# Tuning a minibinder against a DUF4440 domain-containing protein

Target: MSDPRLPSDPGDFPAAFARAWASREGAEIAALFTEDADFVNVTGLWWHGRAAIAAPHDYALKSFFSETSLRIGRCEVRMLGPDHALVRARIHLKGQRTPDGGTADPRQTIFLFVLQRDVSGWRAVSAQNTEVSPGKETHLSEGGGHRAVDYRAE

Starting binder, 65 residues: SVRVERKGDYVYIYFNGKKKVVPVKELLKFLLNFYDFVKATKLSEKDLDKIFMRLLEILDEVQNS

Modelled complex:
């Protein structure tokens, strides 16, 4: 029996992720993943297993992401076989609360989802989220800090 | 102020003169139910963020070291 949370088309997975995000329940995010899946967030935190994916999302969605919305931009699907796909999606995030209680500027990320199909639908075995830093080329780690840099802005 | 530390098989959360002890083997379960802690303590969002982030760092050590 198919699971209504899981898409029947891999290209719909980013929208399913955004719907789970909108629920504010980390368990709904984690339900889109396999039991032994992993997830790498925008800062390189690496969560192993469905529970370790659920917990940080649940906290964030009830705190500094509680007023956020996701808009799915360009989405590309690469089939690796009938039951395996890579899906990349640009995601626009707005409404993030700053540590001091204000609202952060909108930002973009690019997610890579590694998907596997089973009888219930398409589910992620892995996800990786990369921050889009407009006008920057790479990172620079110096003086105990870490930042995106634009060498041309010298 | 708040503080979190791991000593061996236990994690200690200090807040407002109180202490919560969480066994390392129960850390993921505690994190899954963290909102119960939020409701029970009425700590500020800044203090809760400090606690939760430190607990995630400890989980990362447990899972990835």
């Amino acid at each position: 029996m198919s699971d209504p949370r899981l898409p029947s088309d891999p290209g719909d997975f980013p929208a399913a992720f955004a719907r789970a995000w909108a629920s504010r329940e980390g368990a709904e995010i984690a339900a889109l993943f396999t039991e032994d899946a992993d997830f790498v967030n925008v800062t390189g935190l690496w969560w192993h297993g469905r529970a370790a994916i659920a917990a940080p999302h649940d906290y964030a969605l009830k705190s500094f992401f509680s007023e956020t919305s996701l808009r799915i931009g360009r989405c590309e699907v690469r089939m690796l076989g009938p039951d395996h796909a890579l899906v990349r999606a640009r995601i626009h995030l707005k409404g993030q609360r700053t540590p001091d209680g204000g609202t952060a500027d909108p930002r973009q990320t690019i997610f890579l989802f590694v998907l596997q199909r089973d009888v219930s639908g398409w589910r992620a075995v892995s996800a990786q989220n990369t921050e889009v830093s407009p006008g920057k080329e790479t990172h620079l780690s110096e003086g105990g800090g870490h930042r995106a840099v634009d060498y041309r802005a010298e | 102020s708040v503080r979190v530390e791991r000593k061996g098989d236990y994690v200690y959360i200090y807040f407002n003169g109180k202490k919560k002890v969480v066994p390392v083997k129960e850390l993921l379960k505690f994190l899954l139910n963290f909102y119960d802690f939020v409701k029970a303590t009425k700590l500020s969002e800044k203090d809760l963020d400090k606690i939760f982030m430190r607990l995630l760092e400890i989980l990362d050590e447990v899972q990835n070291s």

The site on this DUF4440 domain-containing protein combines a helical face (including Ala51, Ala52, Ala55, Pro56, Tyr59 and Lys62), a strand (Leu45 to His48) and loop residues such as Ser63 and Arg97. Binder helix 1 lies against the helical face, while helix 2 runs from the loops to the strand. Each variant is built on the incumbent, the best design so far. All structures and outcomes here are computed predictions, untested by experiment.

## 1. Tyrosine in place of Leu31

Introduced into the starting design, this change produces a large loss in predicted binding. Leu31, on helix 1, only grazes target Ala55, and with tyrosine the binder cannot be placed reliably. There is probably too little room for a ring.

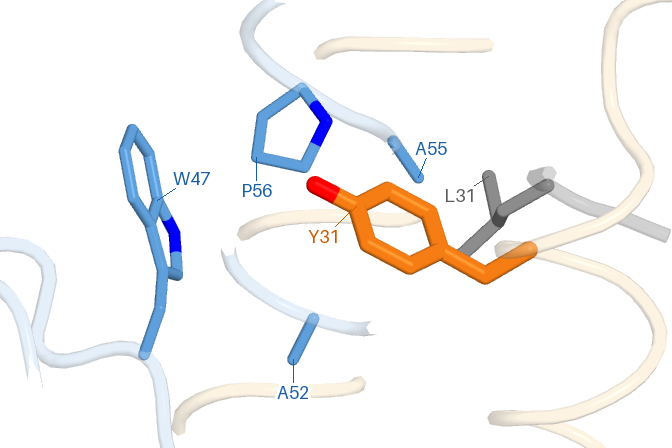
Tyrosine (orange) replacing Leu31 (gray), with target Trp47, Ala52, Ala55 and Pro56 in blue. The close-ups each come from a single predicted structure, whose polar contacts are dashed; the text follows the consensus of the predictions, so the two can differ.

## 2. Glutamate in place of Leu48

The substitution reduces predicted affinity. Both side chains merely brush target Tyr59 from helix 2, so contacts don't explain the loss, though a charge may be costly in a partly covered spot.

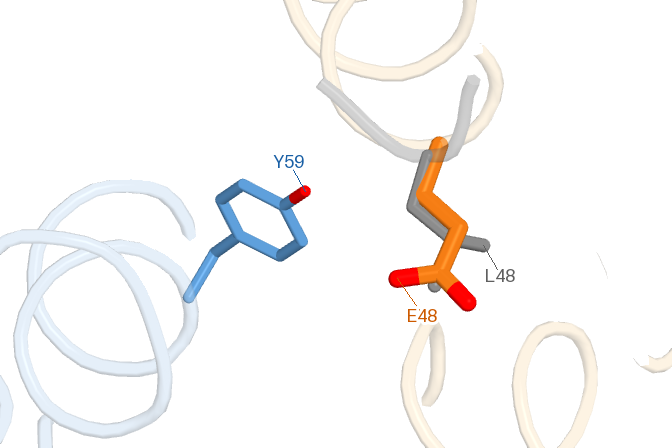
Glutamate replacing Leu48, with target Tyr59.

## 3. Valine in place of Lys46

With this change, binding would probably be unaffected, so the incumbent stays. Lys46, on helix 2, has no lasting target contact, and valine only just reaches target Pro99.

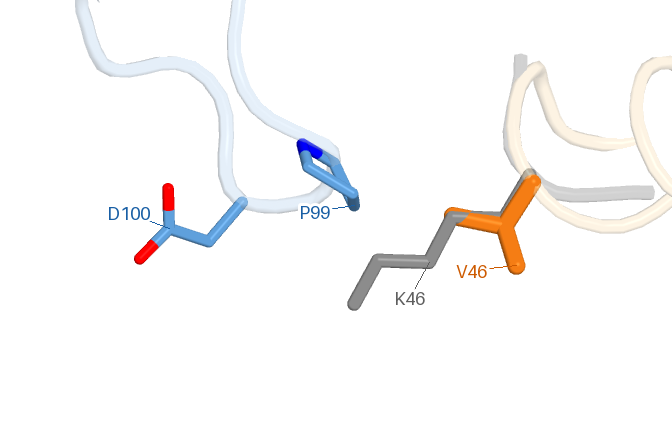
Valine replacing Lys46, with target Pro99 and Asp100.

## 4. Histidine in place of Leu31, leucine in place of Asp49

After these changes, the complex is predicted to form much less readily, and no dependable binding mode emerges. Asp49, on helix 2, hydrogen bonds to target Tyr59 through both backbone and side chain. Leucine cannot supply the side-chain bond, and histidine may crowd target Ala55. Either could be responsible.

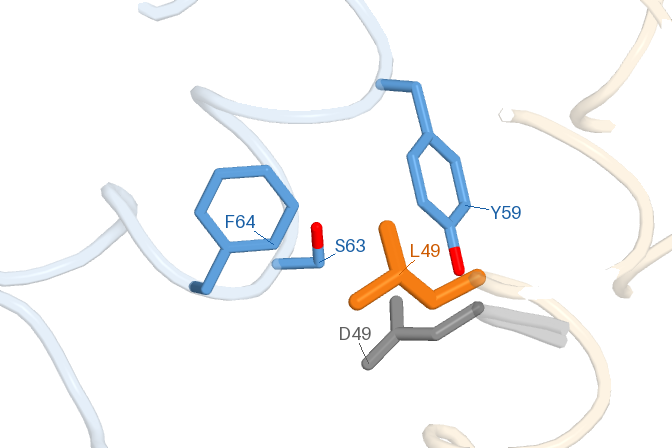
Leucine replacing Asp49, with target Tyr59, Ser63 and Phe64.

## 5. Tyrosine in place of Phe52

Against the incumbent, this variant is predicted to bind worse. The helix 2 ring still rests on target Pro56 and Tyr59, and gains a hydrogen bond to the backbone of target Ala55. That bond may not repay the cost of stripping water from the hydroxyl.

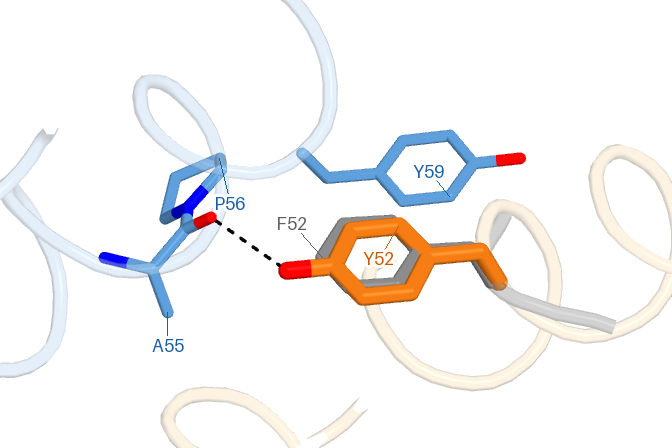
Tyrosine replacing Phe52, with target Ala55, Pro56 and Tyr59.

## 6. Tryptophan in place of Phe52, valine in place of Asn64

Introducing this pair sharply lowers predicted affinity and leaves the binder's placement uncertain. Tryptophan may overfill the space by target Pro56 and Tyr59. Valine, at the end of helix 2, cannot reproduce Asn64's hydrogen bonds to the target's Trp46 backbone and His48. The two effects cannot be separated here.

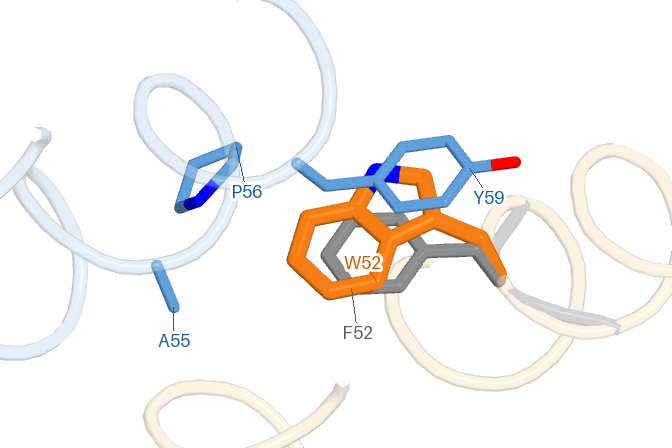
Tryptophan replacing Phe52, overlaid on the earlier design's pose, with target Ala55, Pro56 and Tyr59.

## 7. Histidine in place of Leu56, aspartate in place of Leu59

Made in the incumbent, these helix 2 changes produce a large loss in modelled binding. Binder Leu56 sits against target Pro56 and binder Leu59 skims target Ala52, whereas the variant has no convincing docked arrangement. Polar groups probably suit this nonpolar patch poorly.

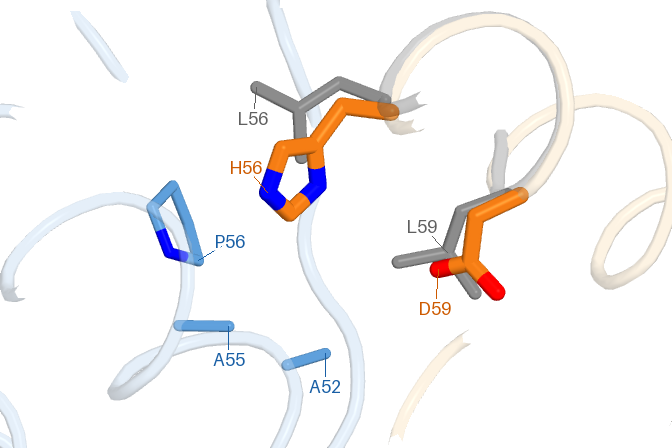
Histidine and aspartate replacing Leu56 and Leu59, overlaid on the earlier design's pose, with target Ala52, Ala55 and Pro56.

## 8. Tryptophan in place of Leu28

This substitution reduces expected affinity. Leu28, on helix 1, covers target Ala51 and Ala52, but with tryptophan the complex is poorly defined. The indole may be too bulky to lie against those alanines.

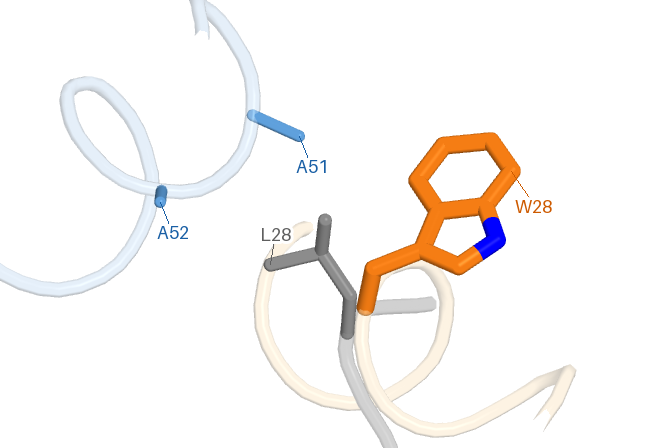
Tryptophan replacing Leu28, with target Ala51 and Ala52.

## 9. Asparagine in place of Asp49

With asparagine here, binding would probably improve, and this variant becomes the incumbent. Both hydrogen bonds to target Tyr59 survive, although the packing against it drops away. A neutral amide is plausibly cheaper to bury than a carboxylate.

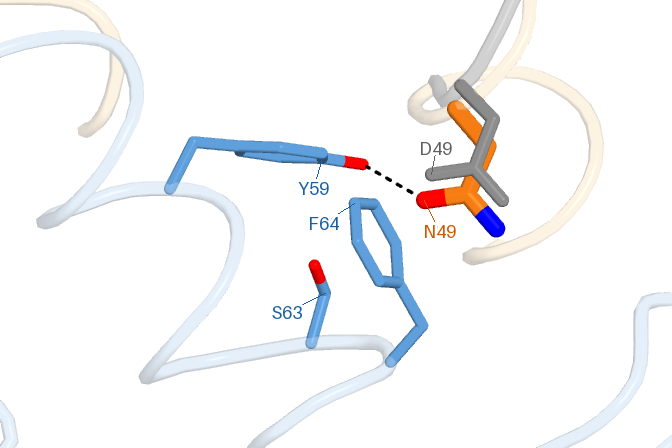
Asparagine replacing Asp49, with target Tyr59, Ser63 and Phe64.

## 10. Histidine in place of Asn49

After this change, the complex is expected to form about as readily, so Asn49 stays. Histidine keeps both hydrogen bonds to target Tyr59 and also leans against it, suggesting that extra packing matters little here.

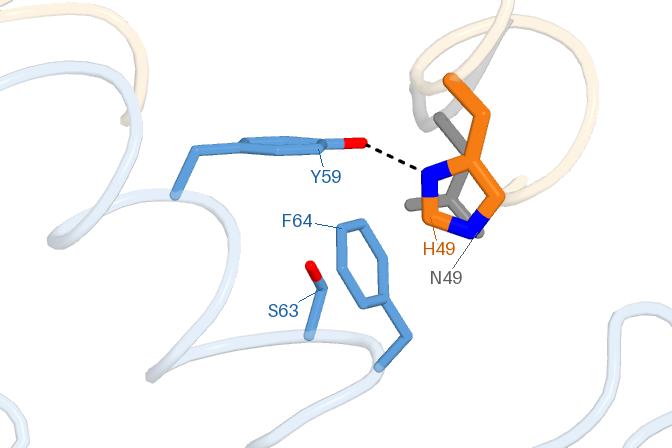
Histidine replacing Asn49, with target Tyr59, Ser63 and Phe64.

## 11. Alanine in place of Lys46

This variant is predicted to be about equivalent to the incumbent and is not kept. Neither residue holds a target contact, which fits the earlier tolerance of valine.

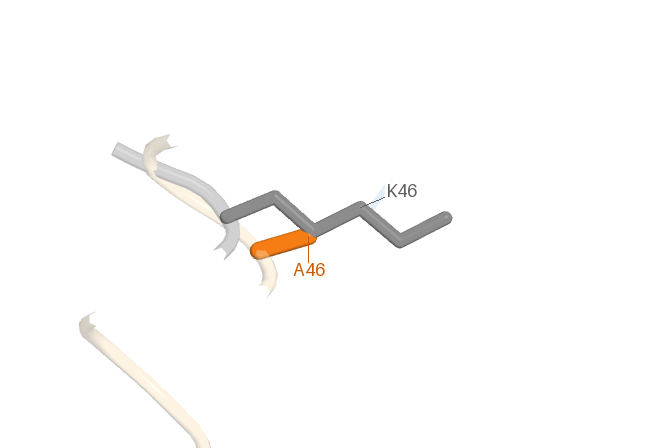
Alanine replacing Lys46, with no target residue near enough to draw.

## 12. Glutamine in place of Met53, lysine in place of Arg54

Introducing these helix 2 changes greatly raises predicted affinity, and both are carried forward. Met53 lies against target Leu45 in the starting design, but neither position steadily touches the target just before or after this change. Contacts don't explain the gain, and neither change can be credited alone.

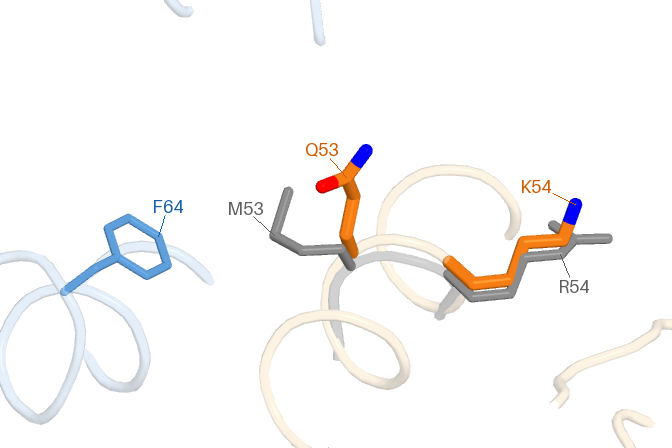
Glutamine and lysine replacing Met53 and Arg54, with target Phe64.

## 13. Alanine in place of Leu31

In the new incumbent, this change produces a loss in predicted binding. Alanine still grazes target Ala55, while binder Leu32 shifts from target Ala51 to Ala54. Since tyrosine also fares poorly, leucine may be about the size needed to seat helix 1.

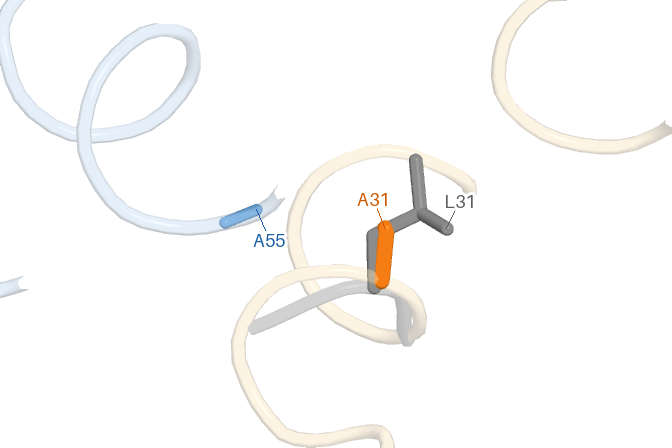
Alanine replacing Leu31, with target Ala55.

## 14. Glycine in place of Leu48

The substitution enhances computed affinity and joins the incumbent. Position 48 remains in glancing contact with target Tyr59, while binder Leu32 gains packing against target Ala54. Glycine usually destabilizes helices, but here losing the side chain may let the binder settle in a way that leucine and glutamate do not.

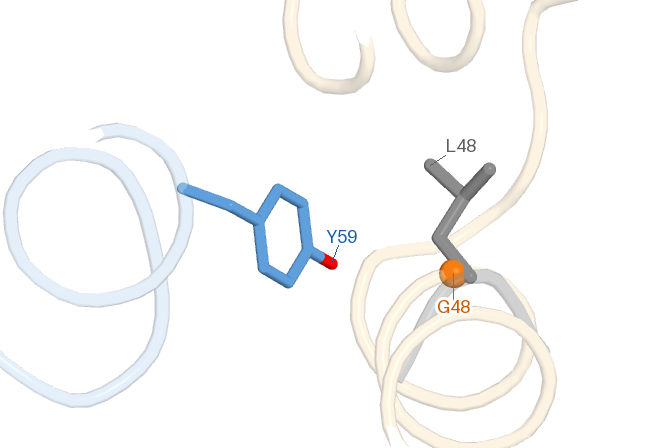
Glycine replacing Leu48, with target Tyr59.

## 15. Isoleucine in place of Glu45

With this change, binding would probably be severely compromised. Glu45, on helix 2, forms a salt bridge with target Arg97 and rests against target Ser63. Isoleucine loses both and only brushes target Tyr59, suggesting that the charge pair anchors this end.

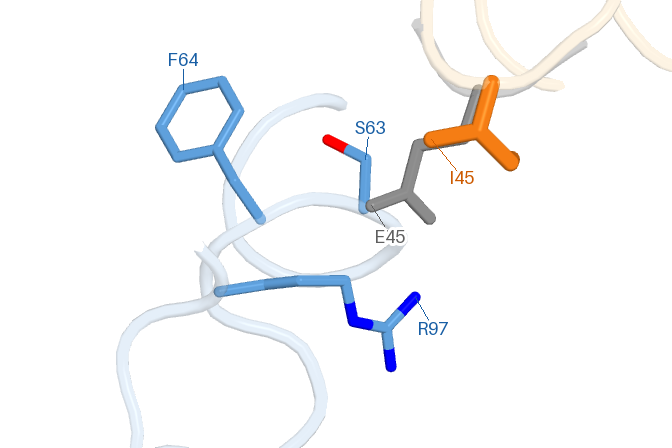
Isoleucine replacing Glu45, with target Ser63, Phe64 and Arg97.

## 16. Phenylalanine in place of Asn64

After this swap, the complex is predicted to form less readily. The ring lies against target Trp46 and His48 but gives up asparagine's hydrogen bonds to them. Binder Asp60 also loses its packing on target Leu45 and its bond to the target's Trp46 backbone. Added packing between binder Glu45 and target Arg97 apparently cannot compensate.

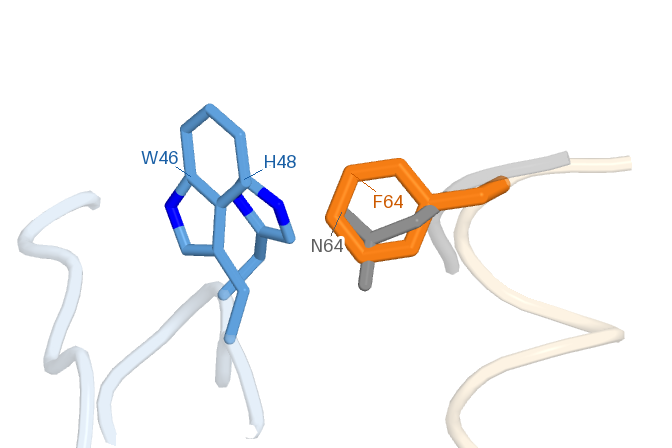
Phenylalanine replacing Asn64, with target Trp46 and His48.

## 17. Glycine in place of Tyr35

Compared with the incumbent, this variant has weaker modelled binding. Tyr35, on helix 1, covers target Tyr59 and Lys62, whereas glycine scarcely reaches the former. Lost packing and a floppier helix could both contribute.

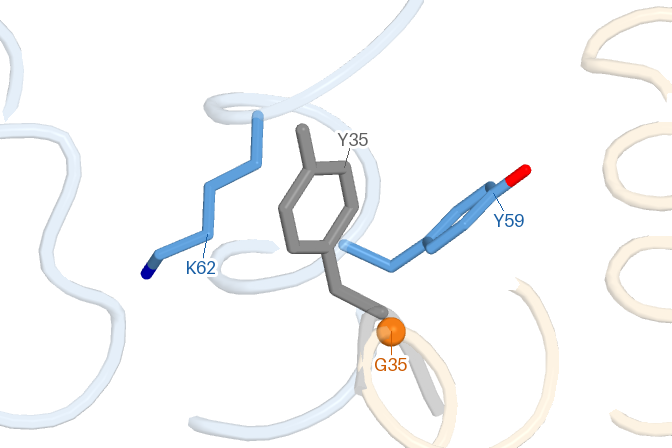
Glycine replacing Tyr35, with target Tyr59 and Lys62.

## 18. Tyrosines in place of Leu31 and Phe52

Introducing both tyrosines greatly lowers predicted affinity. The original residues meet target Ala55, Pro56 and Tyr59, but the variant finds no trustworthy position. Each change is unfavorable alone in the starting design, and pairing them here brings no rescue.

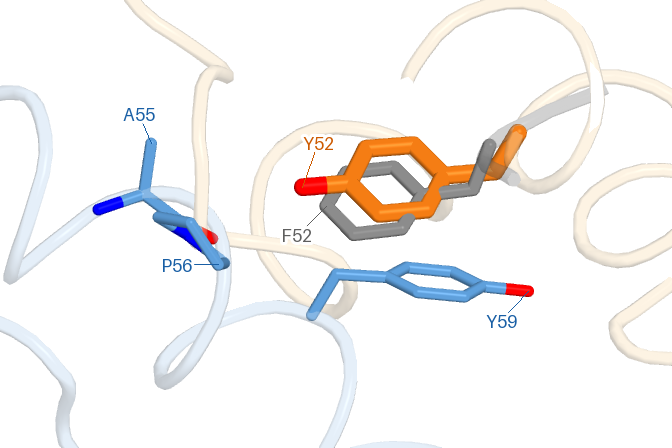
Tyrosine replacing Phe52, overlaid on the earlier design's pose, with target Ala55, Pro56 and Tyr59.

## The best design and what the target wants

Variant 14 is the best overall. It carries Gly48, Asn49, Gln53 and Lys54, and is predicted to bind far better than the start.

Final binder: SVRVERKGDYVYIYFNGKKKVVPVKELLKFLLNFYDFVKATKLSEKDGNKIFQKLLEILDEVQNS

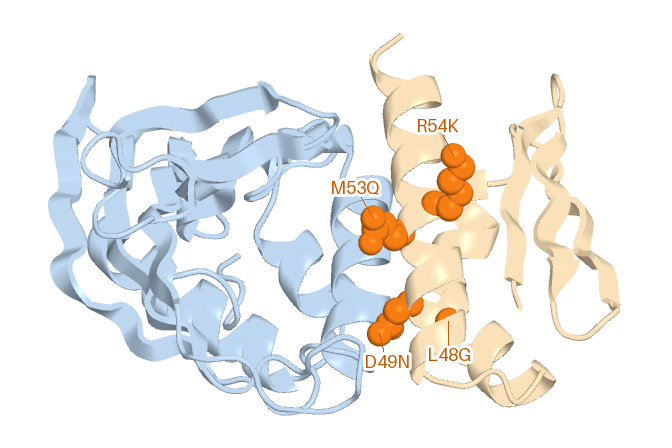
The final complex, with the target pale blue, the binder pale orange and side chains that differ from the start as orange spheres.

Against the target's helical face, the predictions favor closely fitted nonpolar side chains: binder leucines at 28, 31 and 56, phenylalanine at 52 and the ring of Tyr35. Binder Leu32 and Phe34 also pack there, though no variant changes them.

Around that center, they favor specific polar partners. Binder Glu45 pairs with target Arg97, and asparagine or histidine at binder position 49 hydrogen bonds to target Tyr59. Binder Asp60, Gln63 and Asn64 hydrogen bond to the target strand at Trp46 and His48. Positions with little contact deserve attention too: binder 46 is tolerant, but Gly48 and the Gln53/Lys54 pair bring predicted gains.

On the binder, the predictions argue against larger rings at 28, 31 and 52, trimming 31 or 35, glutamate at 48, polar residues at 56 and 59 together, and hydrophobic replacements for the polar anchors at 45 and 64.